Design review of an antibody Fv against a Bacillales NAD(P)H-binding protein

The binder covered a mostly helical, largely hydrophobic surface on an NAD(P)H-binding protein from Bacillales, where aliphatic side chains and a methionine lay beside a phenylalanine, an arginine and a tyrosine. All structures and outcomes here were computed, so they are plausible predictions that no measurement has confirmed.

Target sequence: MKDLTIARAHETIIQTMQALNKKRFVTLGTPTVKAKEDRSQIATVLPGIMARFLFPTGYQEMKRIEQLIHKSNLEWTVVRIINPNIEQDGKSYGISFGDTKAGMNVSRENVAKCLYDSVYKSAFIQKMPIVFNK

Starting Fv: VH: QVQLVQSGAEVKKPGASVKVSCKASGYTFTIYVMHWVRQAPGQGLEWMGNIFILYDVSNYAEKFKNRVTMTRDTSISTAYMELSRLRSDDTAVYYCARMYYDGYLDYWGQGTLVTVSS VL: DIVMTQSPLSLPVTPGEPASISCRSSQNLLYSDGNNYLEWYLQKPGQSPQLLIYKASNRYSGVPDRFSGSGSGTDFTLKISRVEAEDVGVYYCFQMYQLPLTFGQGTKVEIK

A model of the two together, with the target as the first chain:
Amino acid sequence: MKDLTIARAHETIIQTMQALNKKRFVTLGTPTVKAKEDRSQIATVLPGIMARFLFPTGYQEMKRIEQLIHKSNLEWTVVRIINPNIEQDGKSYGISFGDTKAGMNVSRENVAKCLYDSVYKSAFIQKMPIVFNK
Amino acid sequence: QVQLVQSGAEVKKPGASVKVSCKASGYTFTIYVMHWVRQAPGQGLEWMGNIFILYDVSNYAEKFKNRVTMTRDTSISTAYMELSRLRSDDTAVYYCARMYYDGYLDYWGQGTLVTVSS
Amino acid sequence: DIVMTQSPLSLPVTPGEPASISCRSSQNLLYSDGNNYLEWYLQKPGQSPQLLIYKASNRYSGVPDRFSGSGSGTDFTLKISRVEAEDVGVYYCFQMYQLPLTFGQGTKVEIK
């Protein structure tokens, strides 16, 4: 029985990066993965409830990925998304580390831009920014 | 200040359809979940389904799956429940209810009586 | 489907006395996040249901402290320490653990 395929892929990637002495790891998640900076708000609470009802395997995937990342010695970032289904409207992305009010909607273009930018942002090391359209 | 206001009572014949509306105010409509619950006269509460407004994703109890459609119009902050091929045992009060952060139903509409009679 | 079974189904009470309602689920409601997804609702005559208790034991805002919820896993209890006349109505337990969501049959509380 195949369970938690995405979490197993993350485990393999992390192990390979450690073996190759590569430290910078940027990945996607949802607010099911909790940051220590998270304050109680819709953006940090609702997505976990949704995953529990709609995507229970995805919930368990995210919880396993959370464990794997926290145990690693990598310079990781988890870019967290909530609703990536809006069209790009020309606006830039904003972020919240969970401690400021986060928006719920983001274009896929802005997710991609945030992922790219995150590779080079030392302030994002071991942080879990929620990305949204301003 | 959170308020859910439902459409008025309806009388329908067997085989018809009904569409009940639930207009939300006092909160950000799109980032909450709306549930629909019915209560036949003298009977208990029965969960029919819900809609995740943000994603436009609905889940239905198996009993209603082939006859119910839950939708929303975000421009007017209104959720809808449509029940088709009505039978006399569909006579009930239909409620909308909002799910809060941790998944409890903190605000309920006033209810909409739907009477199905020949 | 998770079956929710309440006991008793009818509960005549005398004001000032305690009351207790049992709710049993056909499967464990303790989720992997450490919460029991069990709620209690009161429907007063002629009114919409109102939330009393969530996550088995948390009182909703504005609910009098004479109401308390307890239990874990499959067995849950709602207690009213001193029943008042305004507490009459039908009490429902409700599982918010998994779809489809399900209510108990209801317990009618009335003054005897």

Binder residues carry H: for the heavy chain or L: for the light chain, and target residues have no prefix. Numbering is sequential along each chain and follows no antibody scheme. Each mutant was made from, and compared with, the incumbent, meaning the best design so far.

1. H:Y101N and H:D102P altered CDR-H3, where the tyrosine had rested against Q41, I42 and V45 and the aspartate had grazed V45 and I49. In a word, the prediction was worse. The mutant could not be placed reliably on the target. Losing the ring or constraining the loop with proline may have been responsible, and the starting design stayed.

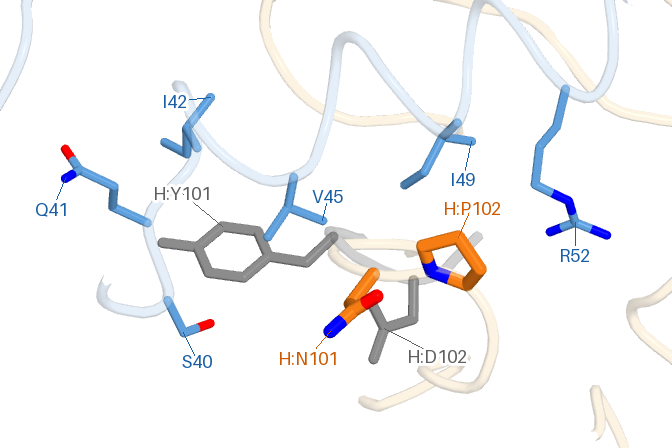
H:Y101N and H:D102P near Q41, I42, V45 and I49, with old side chains gray, new ones orange and target residues blue. These views use one predicted model apiece and draw its polar contacts as dashes; some don't hold up in repeat predictions, and the text doesn't count them.

2. H:N59I replaced a CDR-H2 asparagine that had only brushed L54. Relative to the incumbent, predicted affinity was neither raised nor lowered. Isoleucine settled against L54, and L:S32 gained hydrogen bonds with Q60 and Q67. The added contacts brought no evident benefit, and the substitution was not kept.

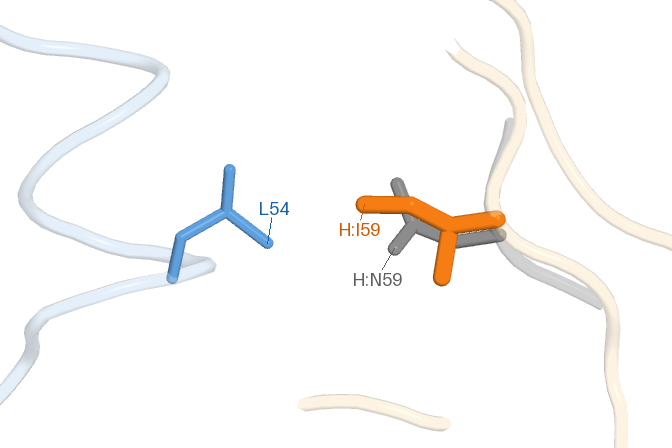
H:N59I beside L54, with the old binder superimposed on the new pose.

3. H:L54N changed a CDR-H2 leucine with no consistent target contact, and L:L99R changed a CDR-L3 leucine that lay against F53. For predicted binding, the pair was detrimental and was dropped. No dependable complex emerged. A charge beside F53 was a plausible cause, though the two effects were not separated.

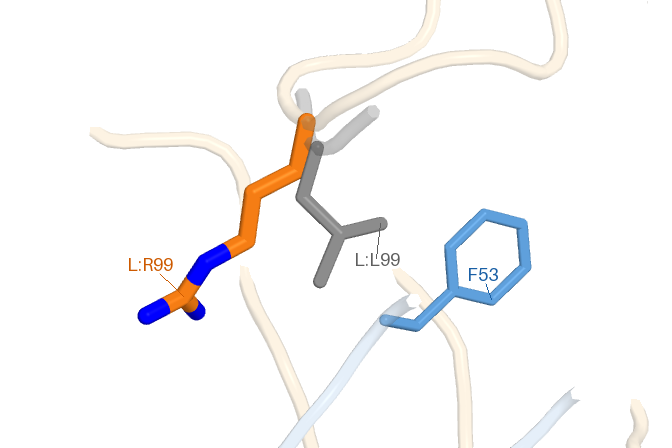
L:L99R beside F53, with the mutant superimposed on the earlier design's pose.

4. H:Y100W and H:D102T changed CDR-H3 residues that had both skimmed I49, with the aspartate also reaching V45. The computed binding outlook was strongly negative, and the incumbent stood. The binding geometry was uncertain, so contacts offered no explanation. The larger ring or the branched threonine might have distorted the loop.

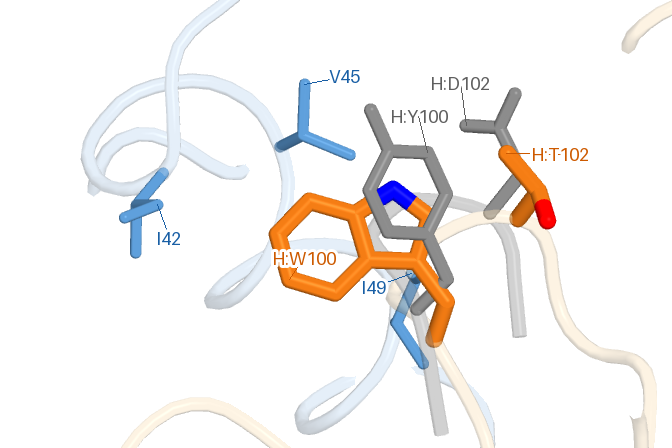
H:Y100W and H:D102T with I42, V45 and I49.

5. H:L54G removed the CDR-H2 side chain that lacked a steady partner, while L:Y31W enlarged a CDR-L1 ring lying against R52 and Y59. Put briefly, predicted binding was far better, and this mutant became the incumbent. Tryptophan kept those partners and added P56, while glycine lightly met I42 and L46. H:T30 now reached I42 and H:Y55 reached P47 and M104, although H:F52 left F53. Glycine may have let the heavy chain sit closer, and tryptophan offered a broader face, but neither was tested alone.

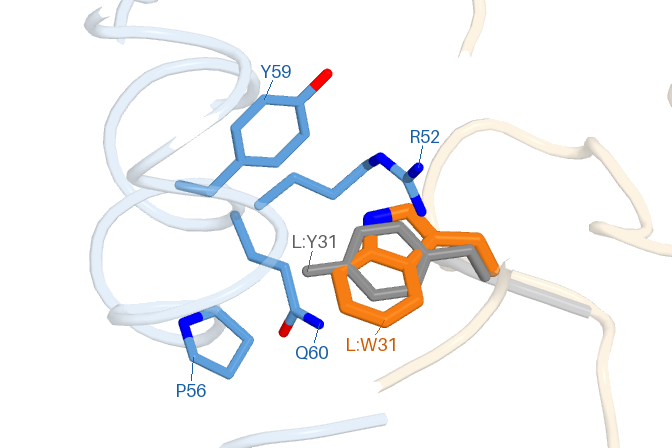
L:Y31W among R52, P56, Y59 and Q60, with the old binder superimposed on the new pose.

6. H:F52V shrank a CDR-H2 residue that had pressed on I49 and M50, and L:L99Y replaced the leucine against F53. Expected affinity fell far below the incumbent's, so neither was retained. The model found no convincing arrangement of the complex. Valine may have left a hydrophobic gap, or tyrosine may have crowded F53.

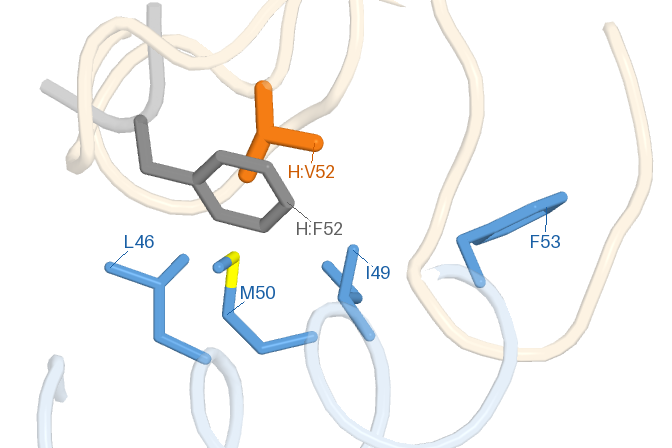
H:F52V with L46, I49, M50 and F53.

7. H:Y55F removed the hydroxyl from a CDR-H2 ring that touched L46, P47, M50 and M104. For modelled binding, the substitution was beneficial, and it was carried forward. Phenylalanine kept L46, P47 and M50 and met I42 in place of M104. This nonpolar patch probably suited a plain ring because burying a hydroxyl costs its hydrogen bonds to water.

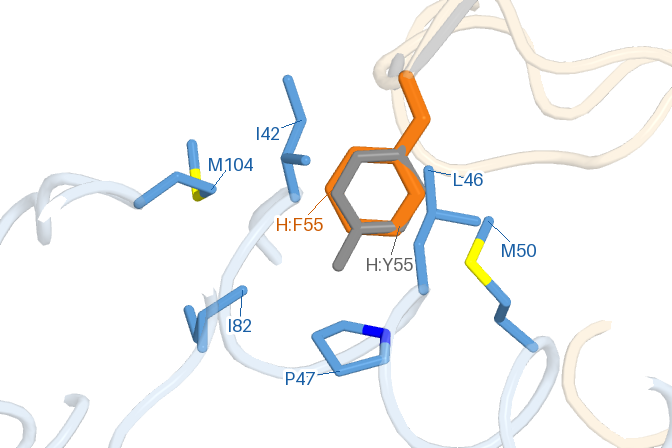
H:Y55F among I42, L46, P47, M50 and M104.

8. H:F55Y restored the hydroxyl to the ring against I42, L46, P47 and M50, and L:Q98W replaced a CDR-L3 glutamine at the fringe of F53. The predicted outlook for binding was sharply negative, and both were discarded. No trustworthy contacts could be read. Reversing the previous gain presumably explained part of the loss, and its size suggested that the bulky tryptophan also hurt.

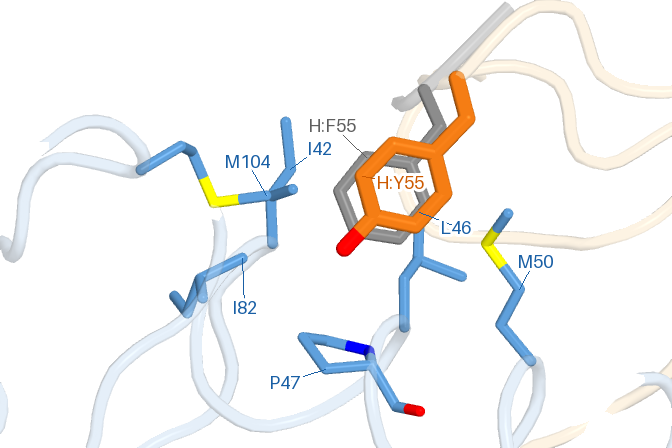
H:F55Y with I42, L46, P47, M50 and M104.

9. H:V33L lengthened a CDR-H1 residue that had grazed L46 and I49. L:M96I replaced a CDR-L3 methionine that lay on F53 and hydrogen-bonded to R52 through its own backbone. In short, the prediction was far worse, and the incumbent remained. The mutant's placement was unresolved. Extra bulk at H:33 or branching near the backbone at L:96 could have disturbed a close fit.

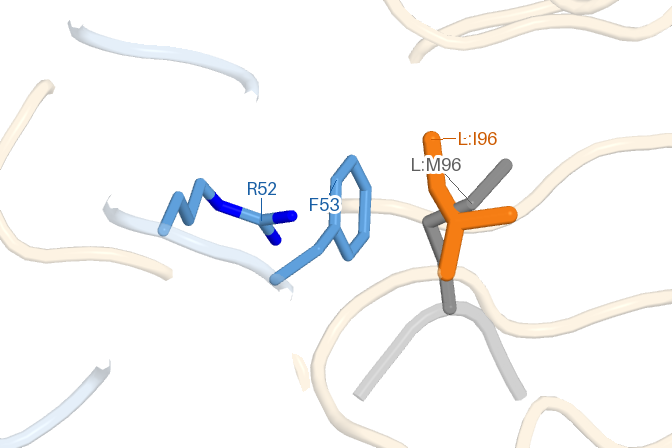
L:M96I beside R52 and F53.

10. L:L99R, this time alone, replaced the CDR-L3 leucine against F53. Relative to the incumbent, computed affinity was greatly lowered, and leucine stayed. Arginine lay against L54 instead, while L:L101 picked up F53 and H:F55 picked up M104. Those gains evidently did not compensate. Together with the tyrosine in mutant 6, this suggested that F53 preferred a compact, nonpolar neighbour here.

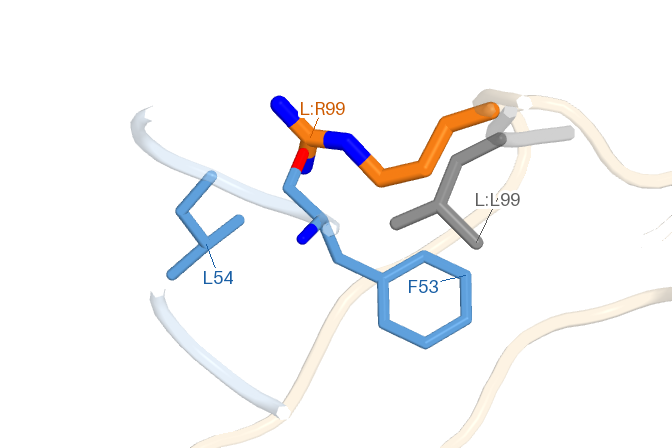
L:L99R with F53 and L54.

11. H:Y101M replaced the CDR-H3 tyrosine, which in this incumbent hydrogen-bonded to S40 and leaned on V45. For predicted binding, it was neutral and was not adopted. Methionine kept the V45 contact without the hydrogen bond, implying that the bond contributed little.

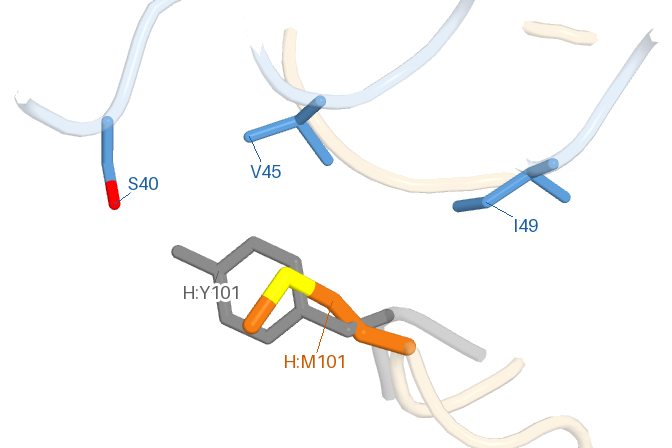
H:Y101M near S40, V45 and I49.

12. H:F55Y again changed the ring against I42, L46, P47 and M50, now with L:Y97F at a CDR-L3 position that had brushed R52 and F53. The modelled binding outlook was strongly negative, and neither was kept. H:Y55 touched L46, M50 and M104 but lost I42 and P47. L:F97 kept the same light contacts, and L:W31 regained Y59. The restored hydroxyl probably contributed, but the contacts did not explain so large a drop.

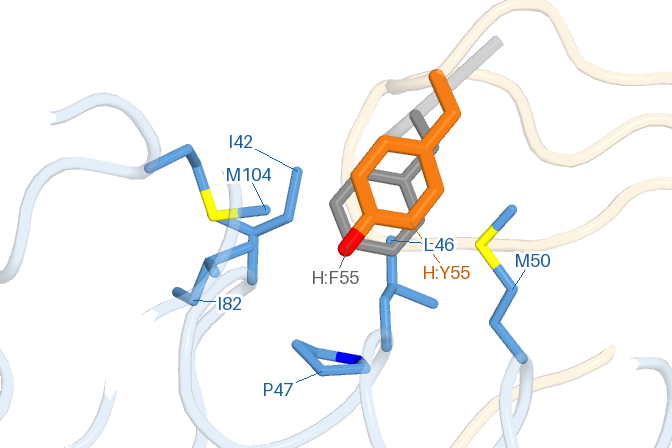
H:F55Y surrounded by I42, L46, P47, M50 and M104.

13. H:Y32L replaced a CDR-H1 tyrosine in marginal contact with L46, and L:W31Y returned the tryptophan on R52 and P56 to tyrosine. In a word, the prediction was better, and this mutant became the incumbent. Leucine lightly touched V45 and L46, and the adjacent H:V33 closed onto I49. L:Y31 lay against R52 and Y59 and hydrogen-bonded to the R52 backbone. Either a snugger CDR-H1 or that hydrogen bond could have supplied the gain.

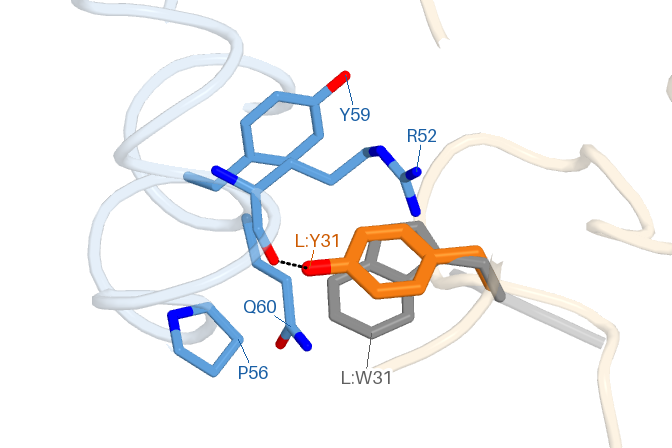
L:W31Y among R52, P56, Y59 and Q60.

14. H:Y101H put a smaller ring in place of the tyrosine that bonded to S40 and rested on V45. Expected affinity was about level with the incumbent's, so tyrosine stayed. Like methionine, histidine held V45 and gave up the S40 bond, again suggesting that the bond was dispensable.

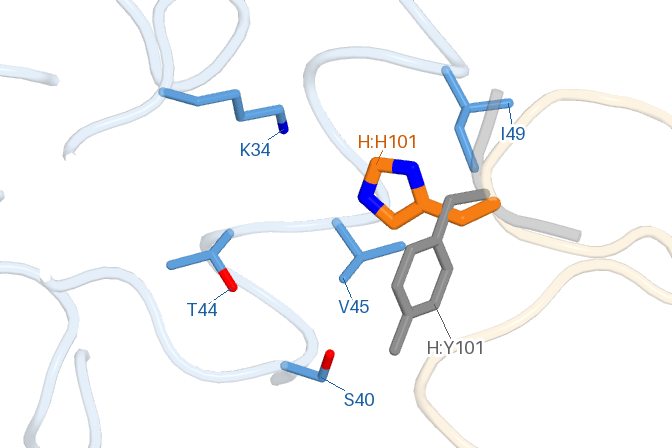
H:Y101H near S40, T44, V45 and I49.

15. H:F55K replaced the ring that by then touched I42, L46, P47, M50 and M104, and H:Y101N replaced the tyrosine at S40 and V45. For predicted binding, the pair was highly detrimental and was rejected. Lysine retained only M50 and M104, while asparagine merely grazed V45 and I49. Both lost hydrophobic contact, and lysine brought charge to a nonpolar patch, so either could have driven the loss.

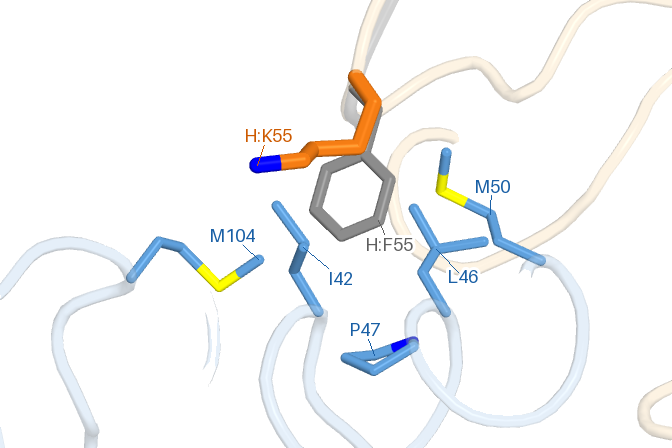
H:F55K with I42, L46, P47, M50 and M104.

The best design was mutant 13, which had a confidently modelled interface and was predicted to bind far better than the start. It carried H:Y32L, H:L54G and H:Y55F, with L:31 back at its original tyrosine.

Final Fv: VH: QVQLVQSGAEVKKPGASVKVSCKASGYTFTILVMHWVRQAPGQGLEWMGNIFIGFDVSNYAEKFKNRVTMTRDTSISTAYMELSRLRSDDTAVYYCARMYYDGYLDYWGQGTLVTVSS VL: DIVMTQSPLSLPVTPGEPASISCRSSQNLLYSDGNNYLEWYLQKPGQSPQLLIYKASNRYSGVPDRFSGSGSGTDFTLKISRVEAEDVGVYYCFQMYQLPLTFGQGTKVEIK

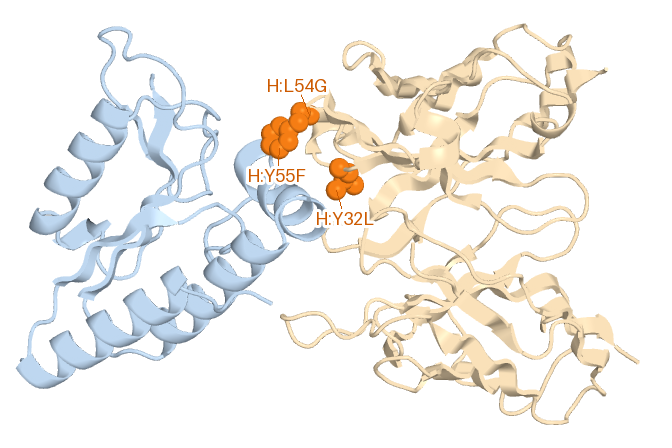
The whole final complex, with the target pale blue, the binder pale orange and side chains that differ from the start as orange spheres.

The predictions favored hydrophobic heavy-chain cover over I42, L46, P47, I49 and M50. Phenylalanine at H:55 had the clearest support, with H:T30, H:I31, H:V33, H:F52 and H:V57 completing that surface. Glycine at H:54 and leucine at H:32 belonged to favorable pairs, but neither was isolated. H:101 accepted tyrosine, methionine or histidine, all of which covered V45. At the other end, F53 sat among the nonpolar H:M99, L:M96 and L:L99, while R52 was held by the rings of L:Y31 and L:Y37 and the backbone of L:M96.

The predictions argued most directly against arginine at L:99 and a hydroxyl at H:55. On paired evidence alone, they also disfavored lysine at H:55, valine at H:52, asparagine at H:101, and the substitutions tried at H:33, H:100, H:102 and L:96 to L:98. Overall, they favored well-fitted nonpolar side chains over the helical patch, with hydrogen bonding concentrated around R52.